Substitutions in a nanobody against a Planctomycetaceae oxidoreductase

A binder at this site has to cover exposed hydrocarbon without stranding the charged side chains and backbone groups that lie beside it. The target is an oxidoreductase molybdopterin-binding domain-containing protein from Planctomycetaceae, possibly just one domain of it, and the binder is a nanobody. All structures and changes in binding here come from computation, not experiment.

Target sequence: MMTKLEITWKNYDSKILDHNQLTQLPADFHISDISKMISGRQGSGLKFRRLLESLKPDGTAIEKISLQASHDKFEKSIQWQLIPEEAVLVYEINGEEIPVEQGGPCRLYVPGTVVCGLAELDNCVNVKHLDRIDVELATV

Starting nanobody: QVQLVETGGGLVQPGGSLRLSCTASGFPLYLFHATWYRQAPGKQRELVAVINGFDGSTNYTDSVRGRFTISRDNTKNMVYLQMNSLKPEDTAVYYCNVNFNSSWGQGTQVTVSS

Predicted complex (target, then binder):
Amino acid sequence: MMTKLEITWKNYDSKILDHNQLTQLPADFHISDISKMISGRQGSGLKFRRLLESLKPDGTAIEKISLQASHDKFEKSIQWQLIPEEAVLVYEINGEEIPVEQGGPCRLYVPGTVVCGLAELDNCVNVKHLDRIDVELATV
Amino acid sequence: QVQLVETGGGLVQPGGSLRLSCTASGFPLYLFHATWYRQAPGKQRELVAVINGFDGSTNYTDSVRGRFTISRDNTKNMVYLQMNSLKPEDTAVYYCNVNFNSSWGQGTQVTVSS
């Protein structure tokens, strides 16, 4: 499956980013060493908060996001303030697009979370097969 | 490395036209909100025109609305500012930038005088 990540913004059109667009983002958006997050693997990720804050509609603020994996019909909603600066959107493993069997098209990694179901910010946010993010914007 | 380079400024008489170009390197410009700003001597930098990376919509400060047009060329990674019916008060150094970048280029000087 070709990498496609859809980001939707309430009351605005969606954006679809493919692998080439993700790789072409500014270098300071990228983390090129994900080996400490996914042991024994080389790959590329994006600073998640920097990505969404830079792509949001002008003059808006993000309040809440819904992380979705269509492959598994999975959804996790979380308040934006709870997503740490260390969150990484992984879009490449071993120099290649992530195949479905390895959790493609994208994976979200948030370090140090507790077991899924035990907290508002927990391991449920470490979504595999991430292909859609719905963004709820605040009115400020 | 993110870089934005402004070109196309010059000396023009009142009522004339100029087209400014902004060339981006190190990132795909069209994904982001691009803005033209200007700064006259002794004044603060002010917003002139924006093209929204989200949907391509445009907006302008009141003093240039109807005279200036912002546009982009995604294949060349460029944003333009077409300036028509130029007035002496449009004299300034013009800068382009994107919403995530805190650094400024050298700008391009526009001078409107007889």

Numbering is sequential along each chain, not by an antibody scheme. Each round modifies the running best, initially the starting nanobody.

Round 1 changes phenylalanine 32 to isoleucine in CDR1, the first binding loop, where the ring rests against target Leu25, Phe29, Ser54 and Leu55. Predicted affinity decreases sharply. No reliable pose emerges, but a shorter, beta-branched side chain probably fits this largely nonpolar patch poorly.

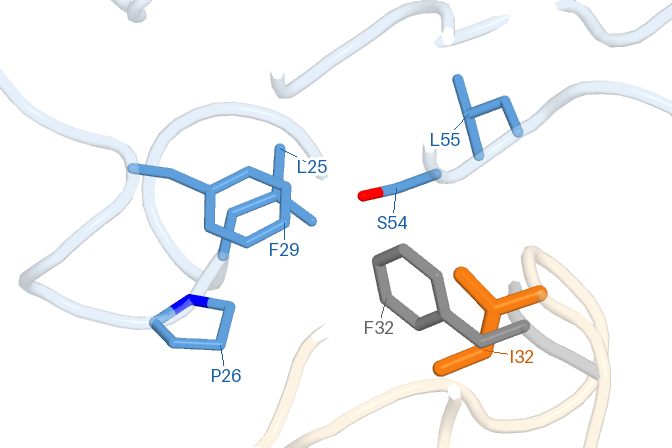
Phenylalanine 32 (gray) to isoleucine (orange), with target Leu25, Phe29, Ser54 and Leu55 (blue). Here and below, any dashes link polar atoms that lie close in one sampled model; the description keeps to bonds found in a majority of the models.

Round 2 changes phenylalanine 32 to methionine, over the same patch. The variant scores far below the running best and cannot be placed with confidence. Since branched and flexible hydrophobic replacements both lose, the ring's size and flatness seem to matter.

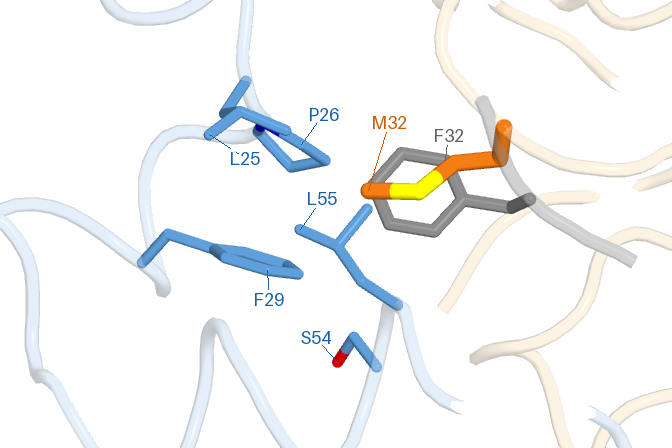
Phenylalanine 32 to methionine, with target Leu25, Phe29, Ser54 and Leu55.

Round 3 changes phenylalanine 54 to methionine in CDR2, replacing a ring that touches target Trp9, Tyr12, Asp13, Lys15 and Pro57. Predicted affinity is essentially unchanged, and phenylalanine stays. Methionine still reaches target Trp9 and Pro57, which may be the contacts that count.

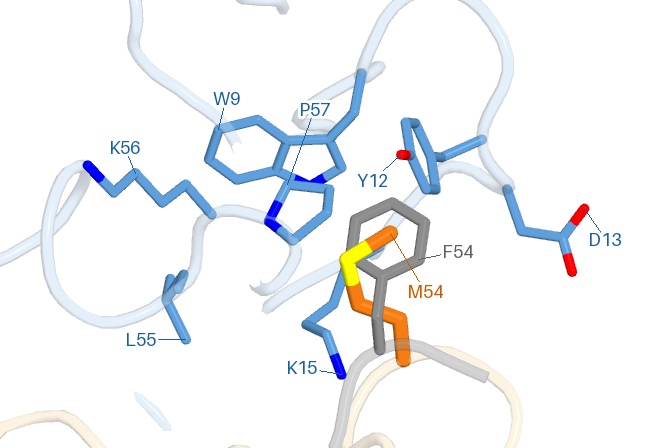
Phenylalanine 54 to methionine, with target Trp9, Tyr12, Lys15 and Pro57.

Round 4 changes phenylalanine 27 to serine in CDR1, where the ring lies against target Pro26. The substitution is predicted to diminish binding. The pose is uncertain, though a small polar group presumably cannot cover proline as an aromatic face does.

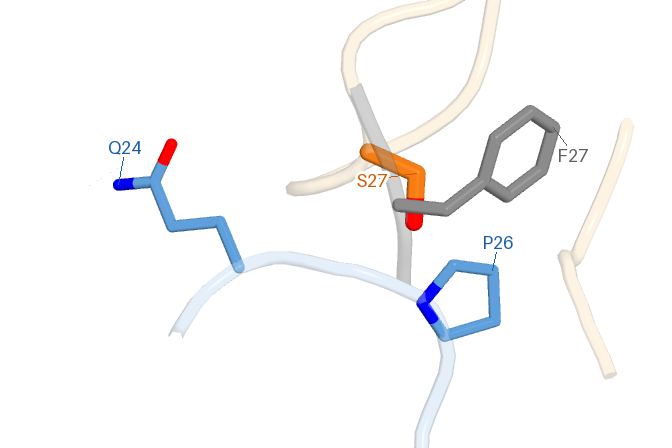
Phenylalanine 27 to serine, with target Gln24 and Pro26.

Round 5 combines glycine 26 to glutamate in CDR1 with phenylalanine 54 to aspartate. The glycine grazes target Gln24 and Pro26, while the ring covers the patch around target Trp9. The pair is far inferior by the score, with no dependable pose. Burying a carboxylate in that patch could be costly, but either substitution may be responsible.

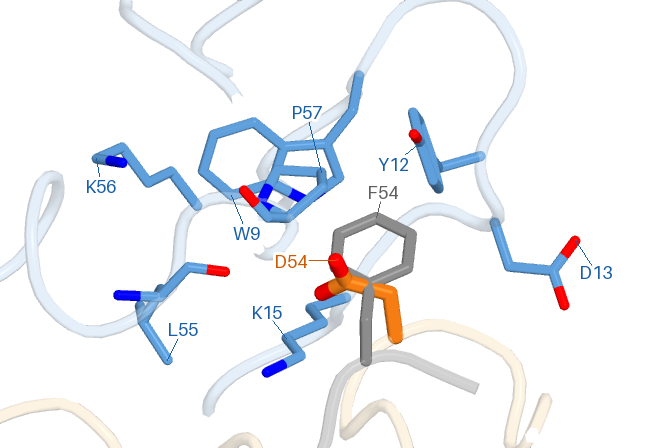
Phenylalanine 54 to aspartate, with target Trp9, Asp13, Lys15 and Pro57.

Round 6 changes proline 28 to leucine in CDR1, where proline contacts target Gln24. Predicted affinity increases, and this becomes the running best. Leucine spans the helical target residues Gln21 and Gln24, and binder Phe32 picks up target Pro26. The longer side chain probably buries more surface.

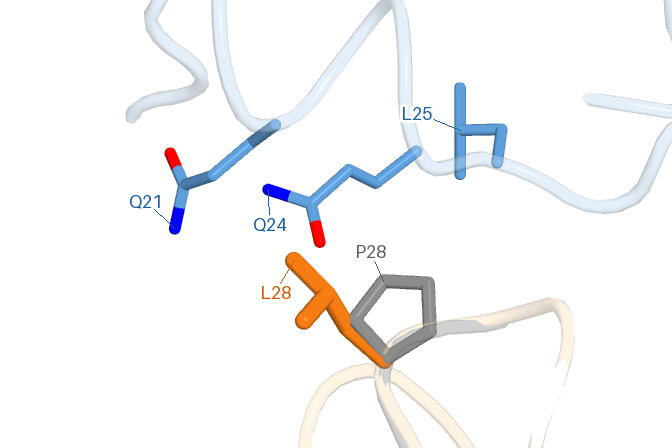
Proline 28 to leucine, with target Gln21, Gln24 and Leu25.

Round 7 tries phenylalanine 54 to methionine on this new background, where the ring has the same neighbors as before. It scores about level and is not kept. Methionine again holds target Trp9 and Pro57, while binder Asp55 comes near the like-charged target Asp13. Aromaticity seems optional here.

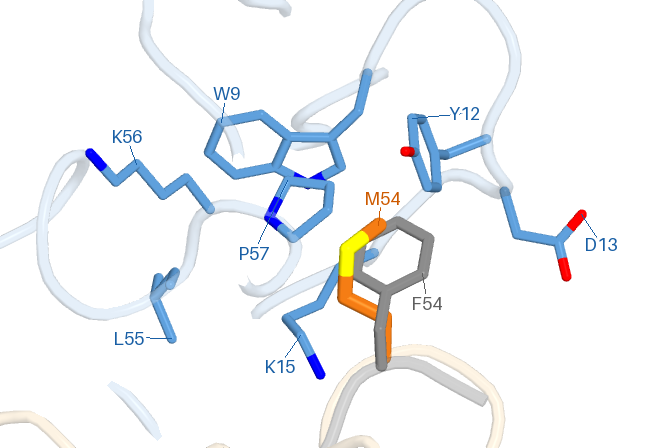
Phenylalanine 54 to methionine, with target Trp9, Asp13 and Pro57.

Round 8 pairs leucine 31 to glutamine with phenylalanine 54 to alanine. The CDR1 leucine brushes target Lys15, Leu17, Gln21, Leu25 and Leu55, and the ring occupies the target's Trp9 patch. Predicted affinity decreases greatly, and no trustworthy pose results. Both substitutions remove hydrophobic surface, a plausible cost at either position.

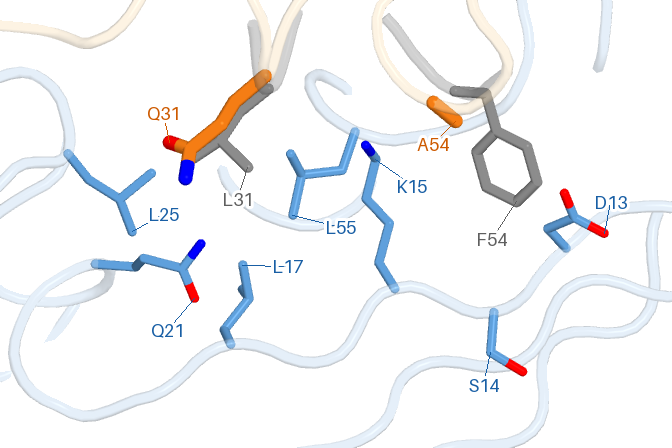
Leucine 31 to glutamine and phenylalanine 54 to alanine, laid onto the earlier pose, with target Lys15, Leu17 and Leu55.

Round 9 changes valine 50 to lysine in CDR2 and asparagine 99 to arginine in CDR3. The valine has no steady partner, and the asparagine hydrogen-bonds to the backbone of target Ser54. The modelled interface improves, and both are carried forward. Each new side chain forms a salt bridge with target Asp58, and arginine bonds to the backbone of target Glu53, Ser54 and Lys56. A helix ends there, and its exposed carbonyls should suit a cationic donor. These gains apparently outweigh binder Phe54 losing target Tyr12 and Asp13, though neither substitution can be credited alone.

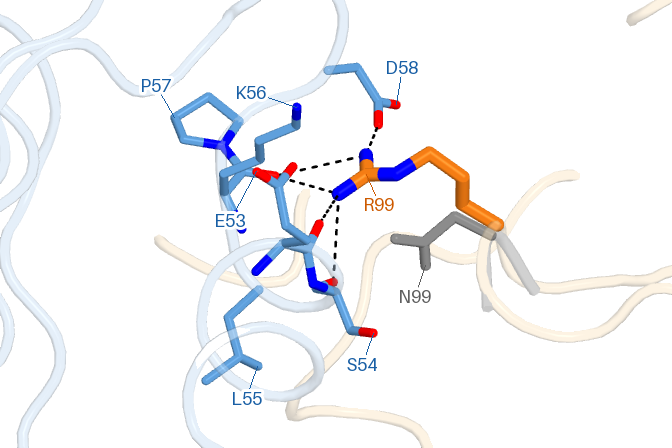
Asparagine 99 to arginine, with target Glu53, Ser54, Lys56 and Asp58.

Round 10 changes glycine 53 to proline in CDR2, where the backbone hydrogen-bonds to target Lys15. The variant scores above the running best and replaces it. That bond persists, binder His33 gains a hydrogen bond to target Asp58, and binder Phe54 regains target Tyr12, although some CDR1 packing is lost. Proline may stiffen the loop in a useful shape.

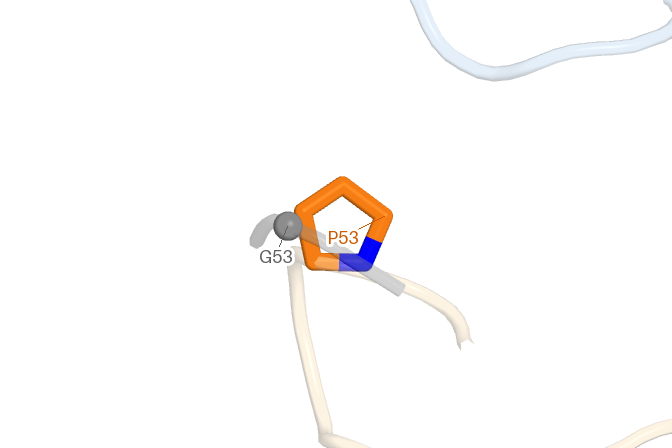
Glycine 53 to proline, with no target residue near enough to draw.

Round 11 combines phenylalanine 32 to leucine with arginine 99 to tryptophan. The ring contacts target Phe29, Ser54 and Leu55, while arginine holds the target's helix end and Asp58. The modelled interface deteriorates badly. Leucine keeps the ring's partners and adds target Leu25 and Pro26, whereas tryptophan merely leans on target Ser54 and Asp58. Losing arginine's polar bonds is a likely cost, but leucine may contribute too.

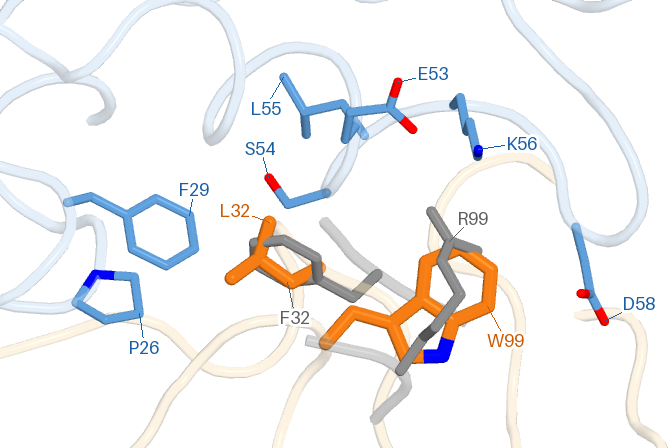
Phenylalanine 32 to leucine and arginine 99 to tryptophan, with target Phe29, Ser54, Leu55 and Asp58.

Round 12 changes phenylalanine 27 to threonine, proline 53 to glutamine and, in CDR3, phenylalanine 100 to alanine. Both rings touch target Pro26, the latter also target Phe29, and the proline's backbone bonds to target Lys15. The variant scores far below the running best. Threonine still meets target Pro26 and glutamine adds a bond to the backbone of target Leu55, but alanine packs only against target Phe29. Reduced aromatic coverage and a looser loop could both matter.

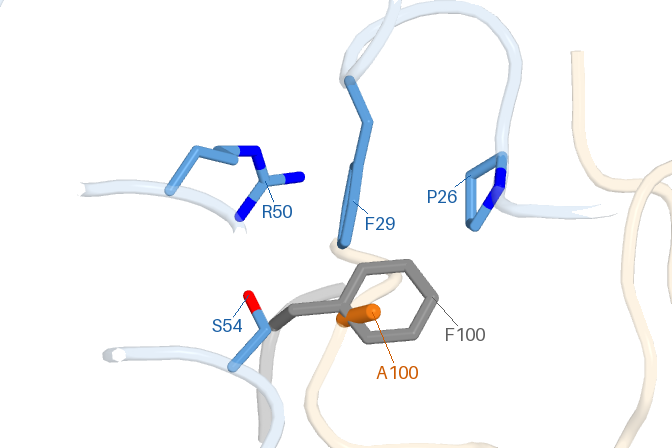
Phenylalanine 100 to alanine, with target Pro26, Phe29, Arg50 and Ser54.

Round 13 changes phenylalanine 27 to serine, proline 53 to glutamate and arginine 99 to tyrosine. The old residues respectively engage the target's Pro26, its Lys15, and its helix end with Asp58. Together the substitutions are predicted to diminish binding severely. The pose is unresolved, but serine has already lost on its own, and tyrosine cannot supply arginine's salt bridge.

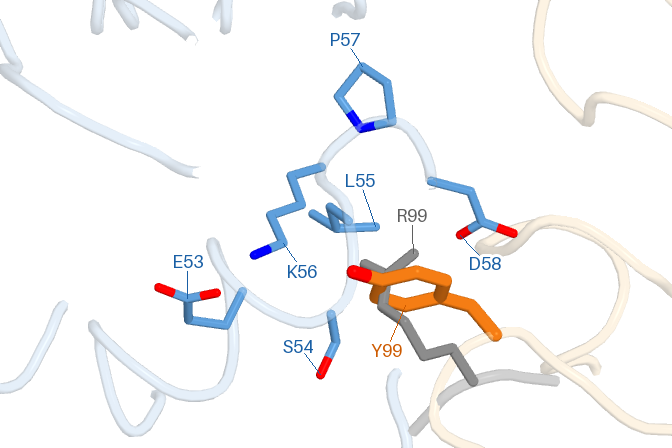
Arginine 99 to tyrosine, laid onto the earlier pose, with target Glu53, Ser54, Lys56 and Asp58.

Round 14 changes tyrosine 30 to arginine in CDR1, where tyrosine hydrogen-bonds to target Gln21. Predicted affinity decreases steeply. Arginine only skims target Lys15 and Gln21, which suggests that the rigid ring positions a bond that a flexible cation, near a lysine, does not reproduce.

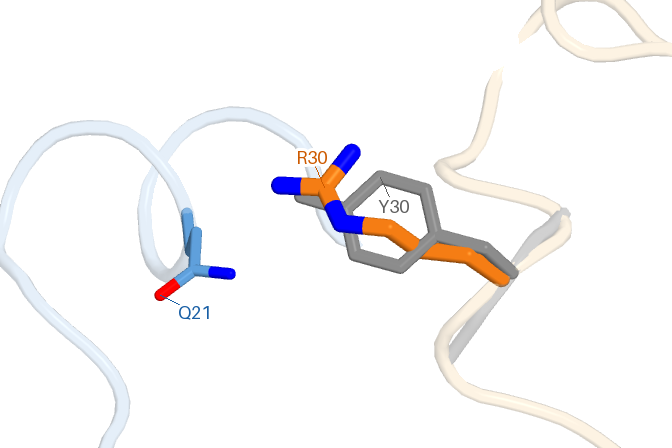
Tyrosine 30 to arginine, with target Gln21.

Round 15 changes phenylalanine 32 to threonine, arginine 99 to isoleucine and phenylalanine 100 to leucine. The rings share target Phe29, and arginine bonds to the target's helix end and Asp58. The result is far inferior by the score and has no credible pose. Removing aromatic packing and polar bonds together probably leaves too little to hold this region.

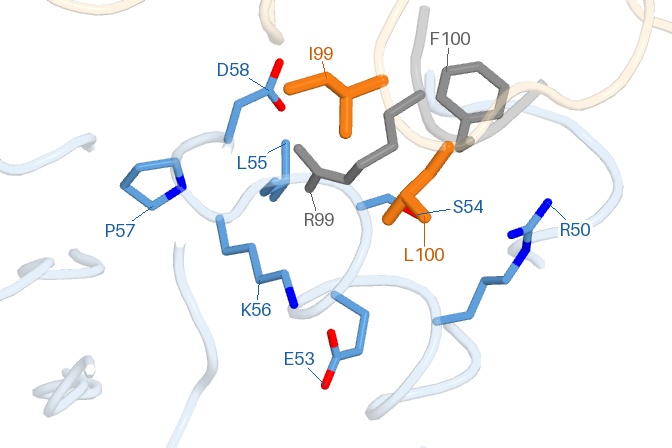
Arginine 99 to isoleucine and phenylalanine 100 to leucine, laid onto the earlier pose, with target Arg50, Ser54 and Asp58.

Round 16 changes glycine 26 to leucine, at a position lightly touching target Gln24 through Ala27. The modelled interface deteriorates markedly. Leucine finds no steady partner, binder Val2 and Phe27 lose target Pro26, and that ring shifts to target Gln21 and Gln24. Glycine may permit a loop conformation that leucine disfavors.

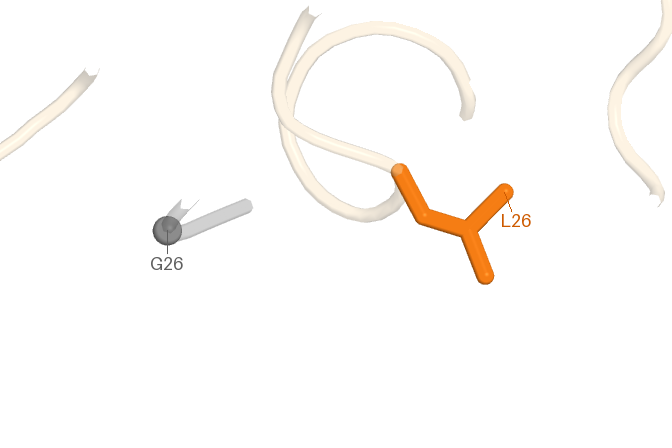
Glycine 26 to leucine, with the old binder laid onto the new pose and no target residue near enough to draw.

Round 17 changes histidine 33 to tyrosine in CDR1, aspartate 55 to asparagine in CDR2 and serine 102 to glutamate in CDR3. Histidine rests on target Pro57 and hydrogen-bonds to target Asp58, aspartate grazes target Asp13, and serine has no steady contact. The set is predicted to boost binding and is kept. Tyrosine covers target Pro57 and Asp58 and bonds to the latter's backbone, asparagine stays near target Asp13, and glutamate remains unpartnered. A larger ring and relief of charge repulsion are both plausible causes, but they are not tested separately.

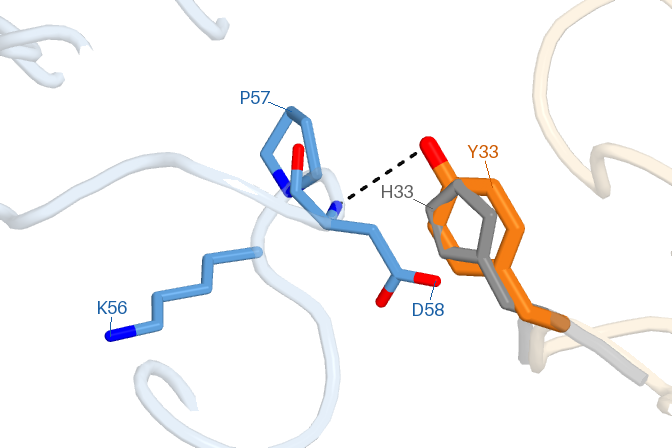
Histidine 33 to tyrosine, with target Lys56, Pro57 and Asp58.

Round 18 changes phenylalanine 100 to glutamine, replacing the ring against target Pro26 and Phe29. Predicted affinity decreases sharply. Glutamine makes no lasting contact, and binder Arg99 loses its bond to target Ser54. The ring likely both covers nonpolar surface and steadies its neighbor.

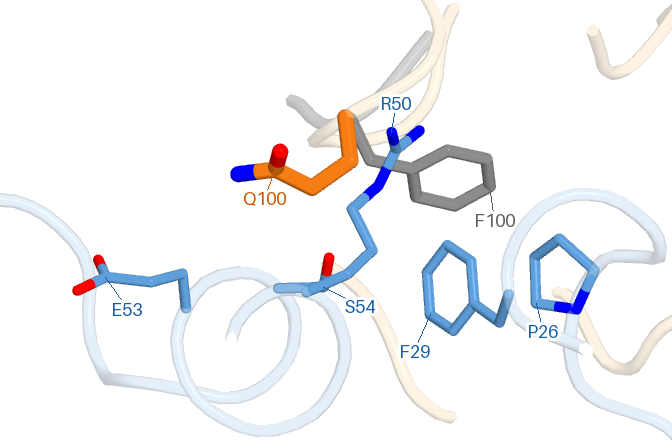
Phenylalanine 100 to glutamine, with target Pro26, Phe29 and Ser54.

The best design overall comes from round 17. It scores far above the start, has a confidently predicted interface, and carries the new binder residues Leu28, Tyr33, Lys50, Pro53, Asn55, Arg99 and Glu102.

Final nanobody: QVQLVETGGGLVQPGGSLRLSCTASGFLLYLFYATWYRQAPGKQRELVAKINPFNGSTNYTDSVRGRFTISRDNTKNMVYLQMNSLKPEDTAVYYCNVRFNESWGQGTQVTVSS

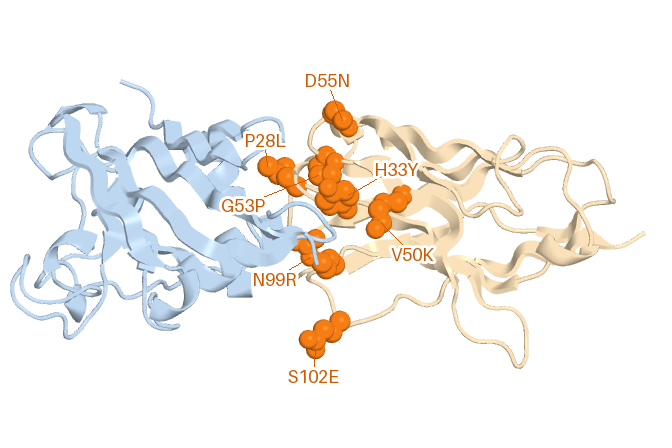
The final complex, with the target pale blue, the binder pale orange and the side chains that differ from the start as orange spheres.

The predictions favor aromatic rings at binder positions 27, 32 and 100, covering the surface around target Pro26 and Phe29. They favor binder Leu28 and Tyr30 beside target Gln21, and phenylalanine or methionine at binder position 54 against target Trp9 and Pro57. Around the target's helix end and Asp58 they prefer positive charge and hydrogen-bond donors, supplied by binder Lys50, Arg99 and Tyr33, although these are tested only in combinations. Loop shape also seems to count, with glycine preferred at binder position 26 and proline at 53. The changes to avoid, by these predictions, are replacing the rings at binder positions 27, 32 and 100 with smaller or polar groups, putting arginine at 30 and, less certainly, removing arginine from 99 or making 54 tiny or acidic.